Engineer: The target is maltose O-acetyltransferase from Pseudomonas sihuiensis: MLIKVKGAILSVKDFIKHRLYGAPGYFASNVFSLTPSFRLVNFLLRLLGNEIGNGVTIHHGVYFTLPFRLEIGENSTVNAKSFLDTRMGIKIGANTMIGRESQIYTLTHHVNDDYFATTGAGVEIGDYVVIFPGVKIMPGVKVGNGAVVYPGAVVCRDVDENSIVGGVPARVIGERQSNKEYVLSYNMFWGV

The starting design is a 63-residue minibinder: MSDDEFTPEELYAFGDENGLTEEFVEVILKLAQTSPADYTDEQWAELLEAFQKNGEYMLRQNQ

Here is the predicted structure of the unmutated complex.
């Protein structure tokens, strides 16, 4: 069944979830950003139908535009004050780090469109990816397994597996040489 | 059952420490035994309203 809401065509289920857009979503997102317990945040996100792997840590101040359409693989971390625009979906693999104050966008506008049309596409980040602090990832980007994104980079294009990218806009600056024999952990004895 | 599940006692205790109201926890406990894939539209509306209200409460507590 489809219905029209604010000029968009939605299923009934999408309409119910769409009620969180804007100020209602801001209020709801604060349950997650103000709850310091990783275990509790993960539990609440799963209760809303998100796929959250074991050992995931979502730090304080992380904001979701919607508490839906989020997949995070085991042991991954989203560090403090990151912004996750989940509206078109975000998938993060296992053992991946999202650095502090990073931003992931899934909606934007066509600047050359006469009607300033909204466009978007989900973001996919693979396994064993390292996203350093302050990184911005644009809609539709796919970051391959083992890739590294250096601090402050703005990623406008896909990042190949095991590539190291940096800059604004981000460009390839090297290739990762690690065998990635770690399991990411908040209290990892050996690397923290 | 798993490290990521809460007993009612744990949820009330953690909730109190984290600013989750008893009303919020009661809604959560009611729905914890149901898969999100099986929620009715009314259950979704109740759950989303609970999140919105508790989020607003938490913001007031931090102002």

Where does it sit?

Analyst: On a largely helical, hydrophobic stretch of the target from Phe15 to Gly49, along with nearby Phe68. The structures and outcomes here are all computed predictions, not laboratory measurements.

Engineer: Binder Leu11, in helix 1, touches target Phe43. Binder Phe51, in helix 3, touches target Ala28, Val31, Phe32, Leu44 and Leu48. Would L11F+F51M help or hurt?

Analyst: It is predicted to hurt badly. Phe11 adds target Leu40, but Met51 loses target Val31 and Leu44. A flexible chain may fill that hollow less well than a ring, though neither substitution is tested alone.

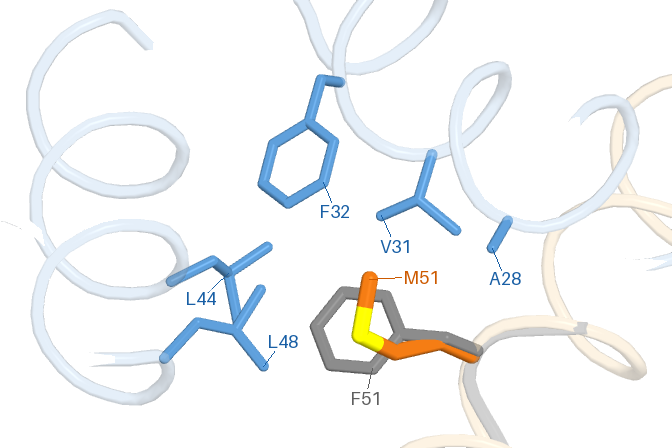
F51M beside target Ala28, Val31, Phe32, Leu44 and Leu48, with the old side chain gray, the new one orange and target residues blue. These views use one predicted model apiece and draw its polar contacts as dashes; some don't hold up in repeat predictions, and the text doesn't count them.

Engineer: Binder Phe14, in helix 1, grazes target Ser37, Arg39 and Leu40. Does F14W improve or worsen binding?

Analyst: Neither; it looks neutral in the prediction. The larger ring settles against target Arg39 and Leu40, but binder Glu10 loses its salt bridge to that arginine, perhaps cancelling the gain.

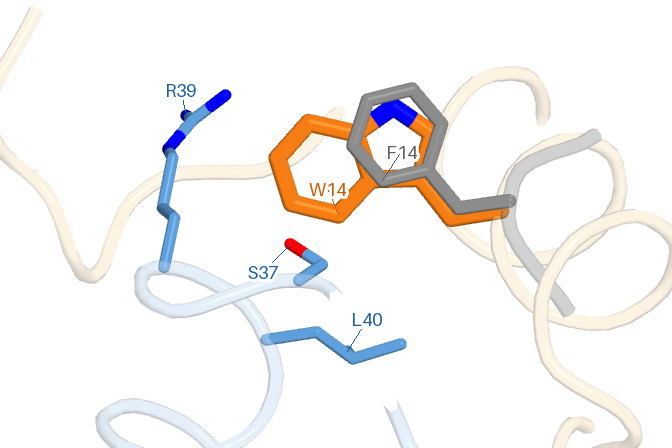
F14W with target Ser37, Arg39 and Leu40.

Engineer: Binder Asn54, in helix 3, only brushes target Val31. True or false: N54G would favor binding.

Analyst: False; it is predicted to disfavor binding. Gly54 makes no lasting contact, and binder Asn18 and Leu20 lose some packing. Glycine's flexibility may loosen a helix that carries much of the interface.

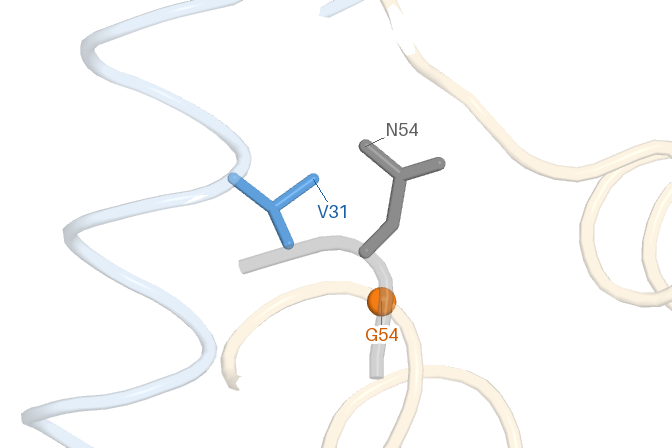
N54G with target Val31.

Engineer: Binder Ala45, also in helix 3, lies just within reach of target Ile16 and Arg19. What is the expected effect of A45Q?

Analyst: Essentially none is expected. Glutamine is longer but still only skims those residues, so it seems to add little.

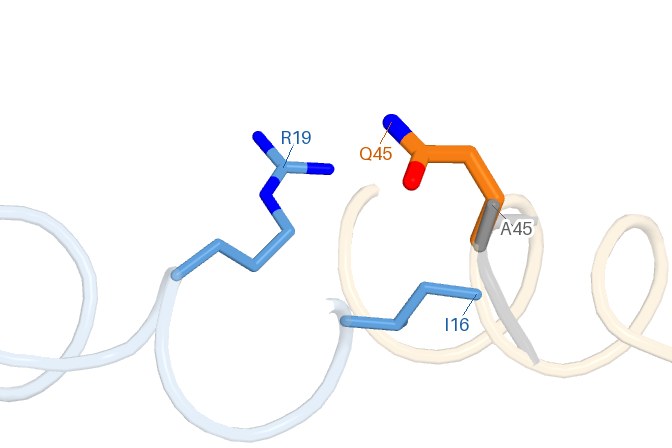
A45Q with target Ile16 and Arg19.

Engineer: Binder Phe24, in helix 2, rests on target Leu44. Is the F24W variant an improvement on the parent sequence?

Analyst: No, it is a large predicted step backward. The variant cannot be placed on the target with confidence, so its contacts are unknown. The bulkier ring may simply not fit.

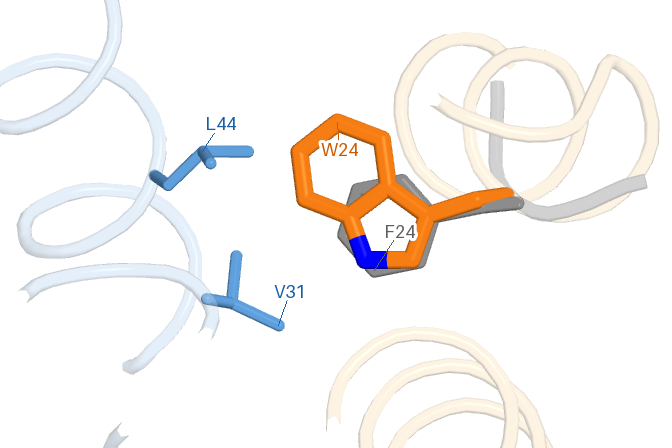
F24W, laid onto the earlier design's pose, with target Val31 and Leu44.

Engineer: Binder Tyr39, in the loop before helix 3, hydrogen-bonds to the backbone of target Leu47. Would Y39R help or hurt?

Analyst: It is predicted to help, and Y39R enters the parent sequence. Arginine keeps the hydrogen bond and also lies against that leucine. Its long stem and donor-rich tip plausibly let it do both jobs.

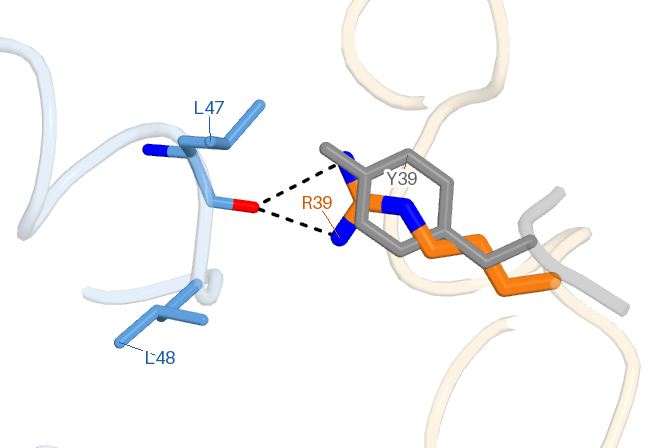
Y39R with target Leu47 and Leu48.

Engineer: In that same loop, binder Pro36 now touches target Gly49. Does P36F improve or worsen binding?

Analyst: It worsens predicted binding. The ring keeps target Gly49 and adds target Leu48, so the contacts don't explain the loss. Proline's rigidity may help shape the loop.

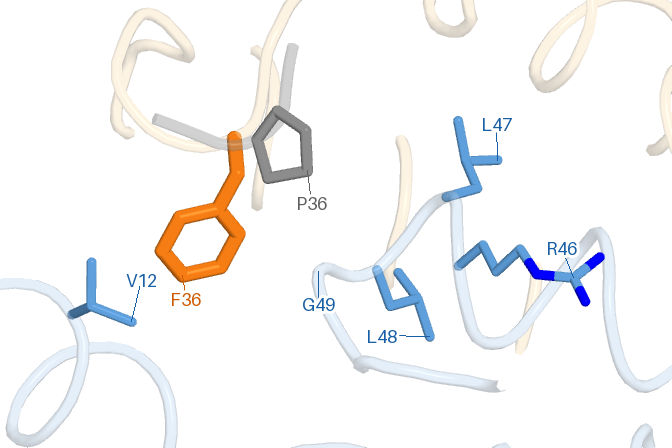
P36F with target Val12, Arg46, Leu47, Leu48 and Gly49.

Engineer: Binder Ala45 has no stable target contact in this parent sequence. True or false: A45E would favor binding.

Analyst: True, as predicted, and A45E is carried forward. Glu45 lies against target Phe15 and Arg19 and forms a salt bridge with the arginine. Similarly sized glutamine made no difference earlier, which points to the negative charge.

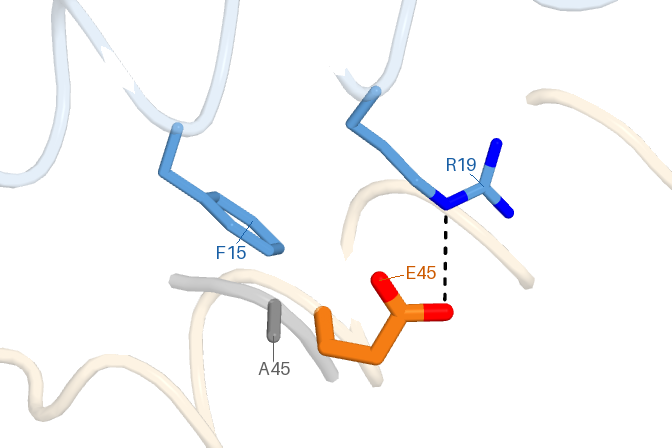
A45E with target Phe15 and Arg19.

Engineer: Binder Asp3, in the N-terminal loop, sits against target Arg39. What should we expect from D3F?

Analyst: It is expected to diminish binding. Phe3 hydrogen-bonds to that arginine through its backbone, but the packing is gone. Removing an acid beside a positive residue is a likely cost.

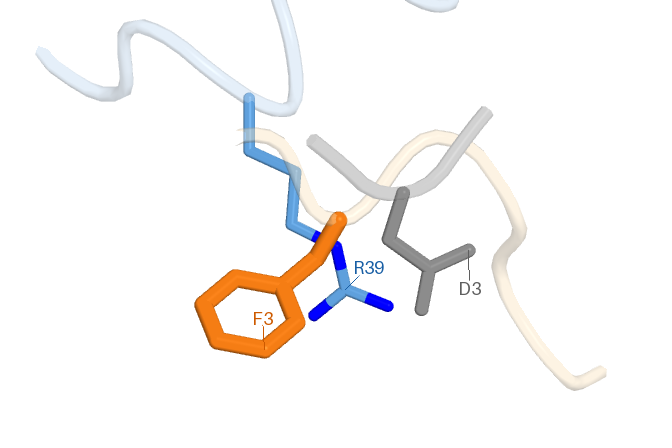
D3F with target Arg39.

Engineer: Binder Phe14 still grazes target Ser37, Arg39 and Leu40, while binder Leu20, in the loop after helix 1, touches target Leu40. Is F14M+L20Y an improvement on the parent sequence?

Analyst: Yes, a predicted improvement, and both are kept. Met14 only skims target Ser37 and Leu40. Tyr20 spreads across target Val31, Thr35, Leu40 and Leu44 and hydrogen-bonds to Thr35. A ring with a hydroxyl suits that partly polar patch, but the gain belongs to the pair.

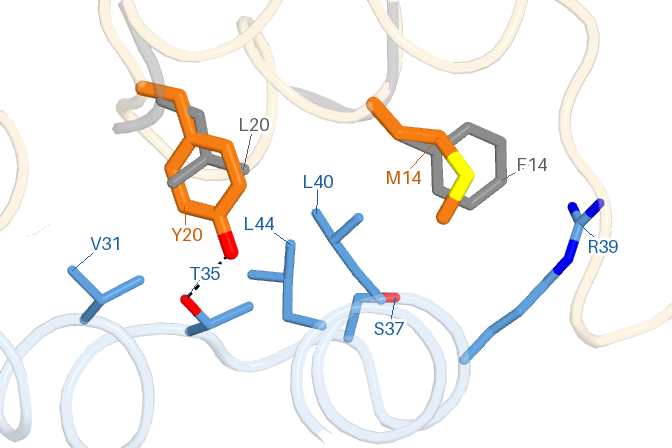
F14M+L20Y with target Val31, Thr35, Ser37, Arg39, Leu40 and Leu44.

Engineer: Binder Asp41, early in helix 3, hardly reaches target Phe15. Would D41E help or hurt?

Analyst: Neither, really, by the prediction. The longer chain meets target Val5 and Phe15, while binder Glu45 loses its contact with Phe15. This may be little more than an exchange of contacts.

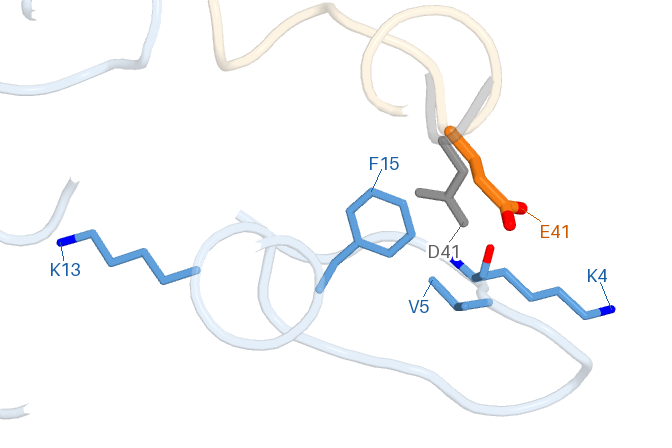
D41E with target Lys4, Val5, Lys13 and Phe15.

Engineer: Binder Gln52, in helix 3, hydrogen-bonds to target Arg19 and touches target Pro24 and Phe27. Does Q52E improve or worsen binding?

Analyst: Neither; the computed result is about level. The packing stays and the hydrogen bond becomes a salt bridge. With binder Glu45 already paired to that arginine, a second acid may add little.

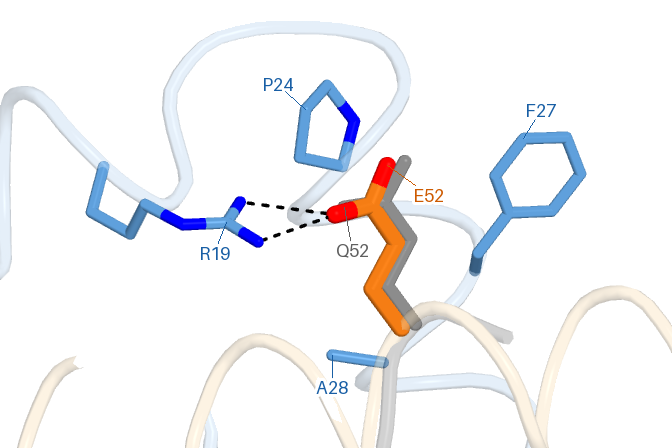
Q52E with target Arg19, Pro24, Phe27 and Ala28.

Engineer: Starting again from binder Gln52 and those contacts, true or false: Q52S would favor binding.

Analyst: False; predicted binding is about unchanged. Serine gives up target Arg19 and Phe27, but still touches target Pro24 and hydrogen-bonds to its backbone. The position seems to accept various polar side chains.

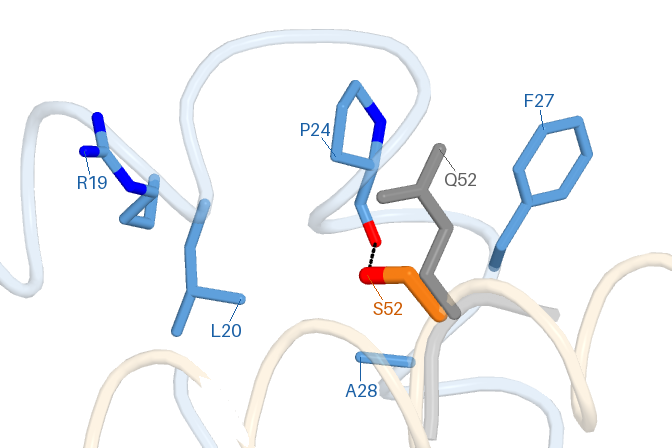
Q52S with target Arg19, Leu20, Pro24, Phe27 and Ala28.

Engineer: Binder Met1 brushes target Asn54, and binder Leu11 now sits lightly against target Leu40 and Phe43. What is the expected effect of M1L+L11K?

Analyst: Binding is expected to fall sharply. Leu1 grazes target Arg39, Lys11 holds no contact, and binder Asn18 and Tyr20 lose packing on target Thr35. A charge in a hydrophobic spot could disturb helix 1. Both variants replacing Leu11 fare badly, though each carries a second substitution.

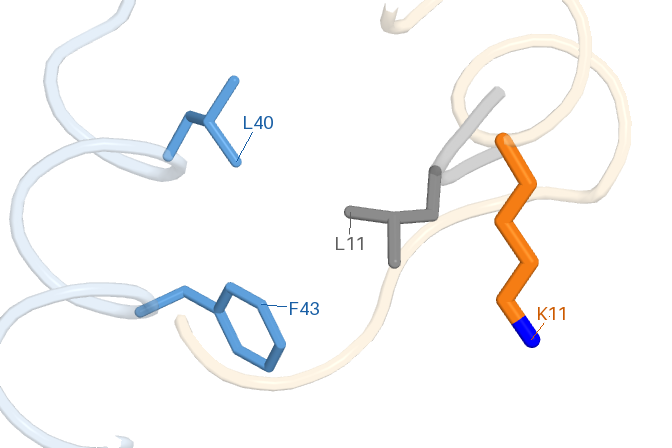
L11K with target Leu40 and Phe43.

Engineer: Binder Leu31, in helix 2, makes glancing contact with target Leu47. Is L31Y an improvement on the parent sequence?

Analyst: No, they are predicted to be roughly equal. Tyrosine engages that leucine just as faintly, so its extra bulk apparently goes unused.

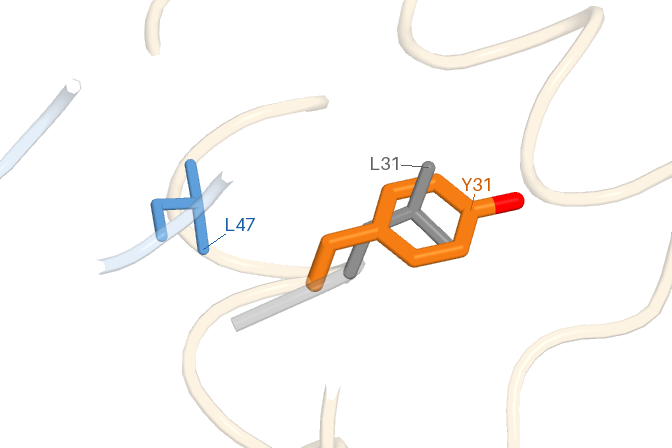
L31Y with target Leu47.

Engineer: Binder Asp4, in the N-terminal loop, touches target Arg46. Binder Tyr20 covers target Val31, Thr35, Leu40 and Leu44, with its hydrogen bond to Thr35. Would D4N+Y20L help or hurt?

Analyst: Neither, really, as modelled. Asn4 stays on target Arg46, and Leu20 retains only target Leu40. Meanwhile binder Glu5 gains a salt bridge to target Lys4, and binder Phe6 a backbone hydrogen bond to target Ile3. These may compensate, or tyrosine may matter less than its contacts suggest.

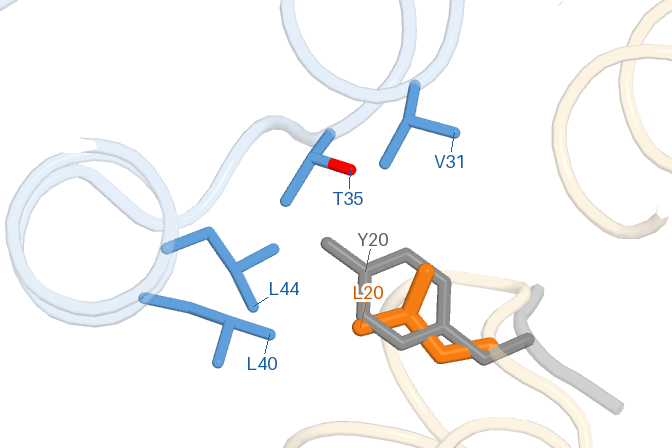
Y20L with target Val31, Thr35, Leu40 and Leu44.

Engineer: Binder Arg39 lies against target Leu47 and hydrogen-bonds to its backbone. Does R39W improve or worsen binding?

Analyst: It worsens predicted binding. Tryptophan keeps the packing but loses the hydrogen bond, and binder Pro36 slips off target Gly49. Tyrosine offered only the bond and tryptophan only the packing, so arginine's advantage probably lies in supplying both.

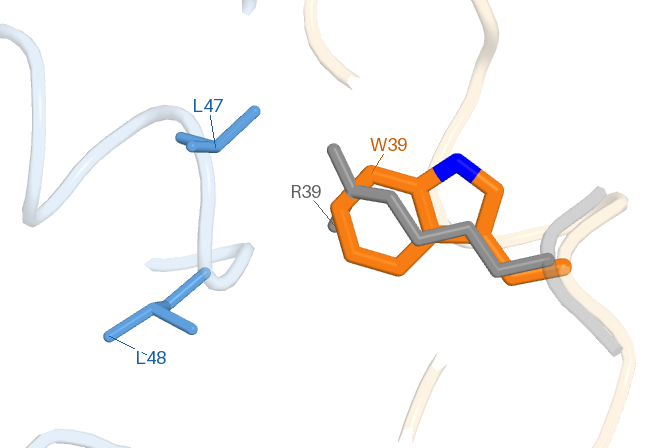
R39W with target Leu47 and Leu48.

Engineer: Which design comes out best overall?

Analyst: The one carrying F14M+L20Y+Y39R+A45E. It is predicted to bind far better than the starting design, with a confidently modelled interface. Its sequence is: MSDDEFTPEELYAMGDENGYTEEFVEVILKLAQTSPADRTDEQWEELLEAFQKNGEYMLRQNQ

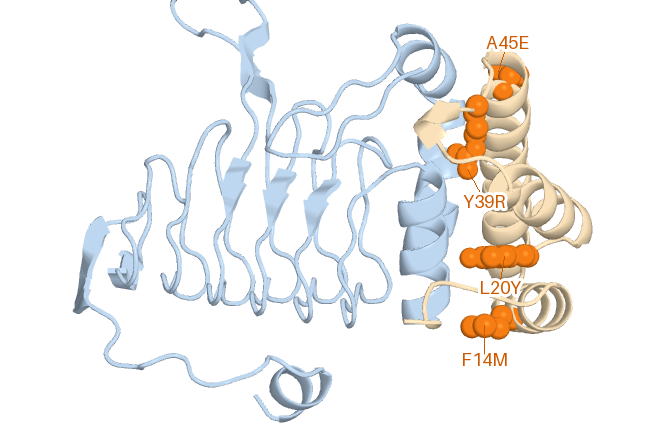
The final complex, with the target pale blue, the binder pale orange and side chains that differ from the start as orange spheres.

Engineer: What does this target want from a binder?

Analyst: The predictions favor a snug hydrophobic center. Binder Phe24, Ile28 and Phe51 cover the target surface around Val31, Phe32, Phe43, Leu44, Leu47 and Leu48. Binder Phe6, Trp44, Leu47, Leu48, Met58 and Leu59 extend that coverage, although no variant tests them or Ile28.

Around the center, they favor well-placed polar groups: on the binder, glutamate at 45 for target Arg19, aspartate at 3 near target Arg39, and arginine at 39 for the backbone and side chain of target Leu47. Binder Met14 and Tyr20 help as a pair, with their separate shares unresolved. Binder positions 31, 41 and 52 tolerate the substitutions tried.

On the binder, the predictions argue against tryptophan at 24 or 39, glycine at 54, and phenylalanine at 3 or 36. They also favor keeping Leu11 and Phe51, though that evidence comes only from paired substitutions. Extra bulk or extra contacts alone do not reliably improve predicted binding.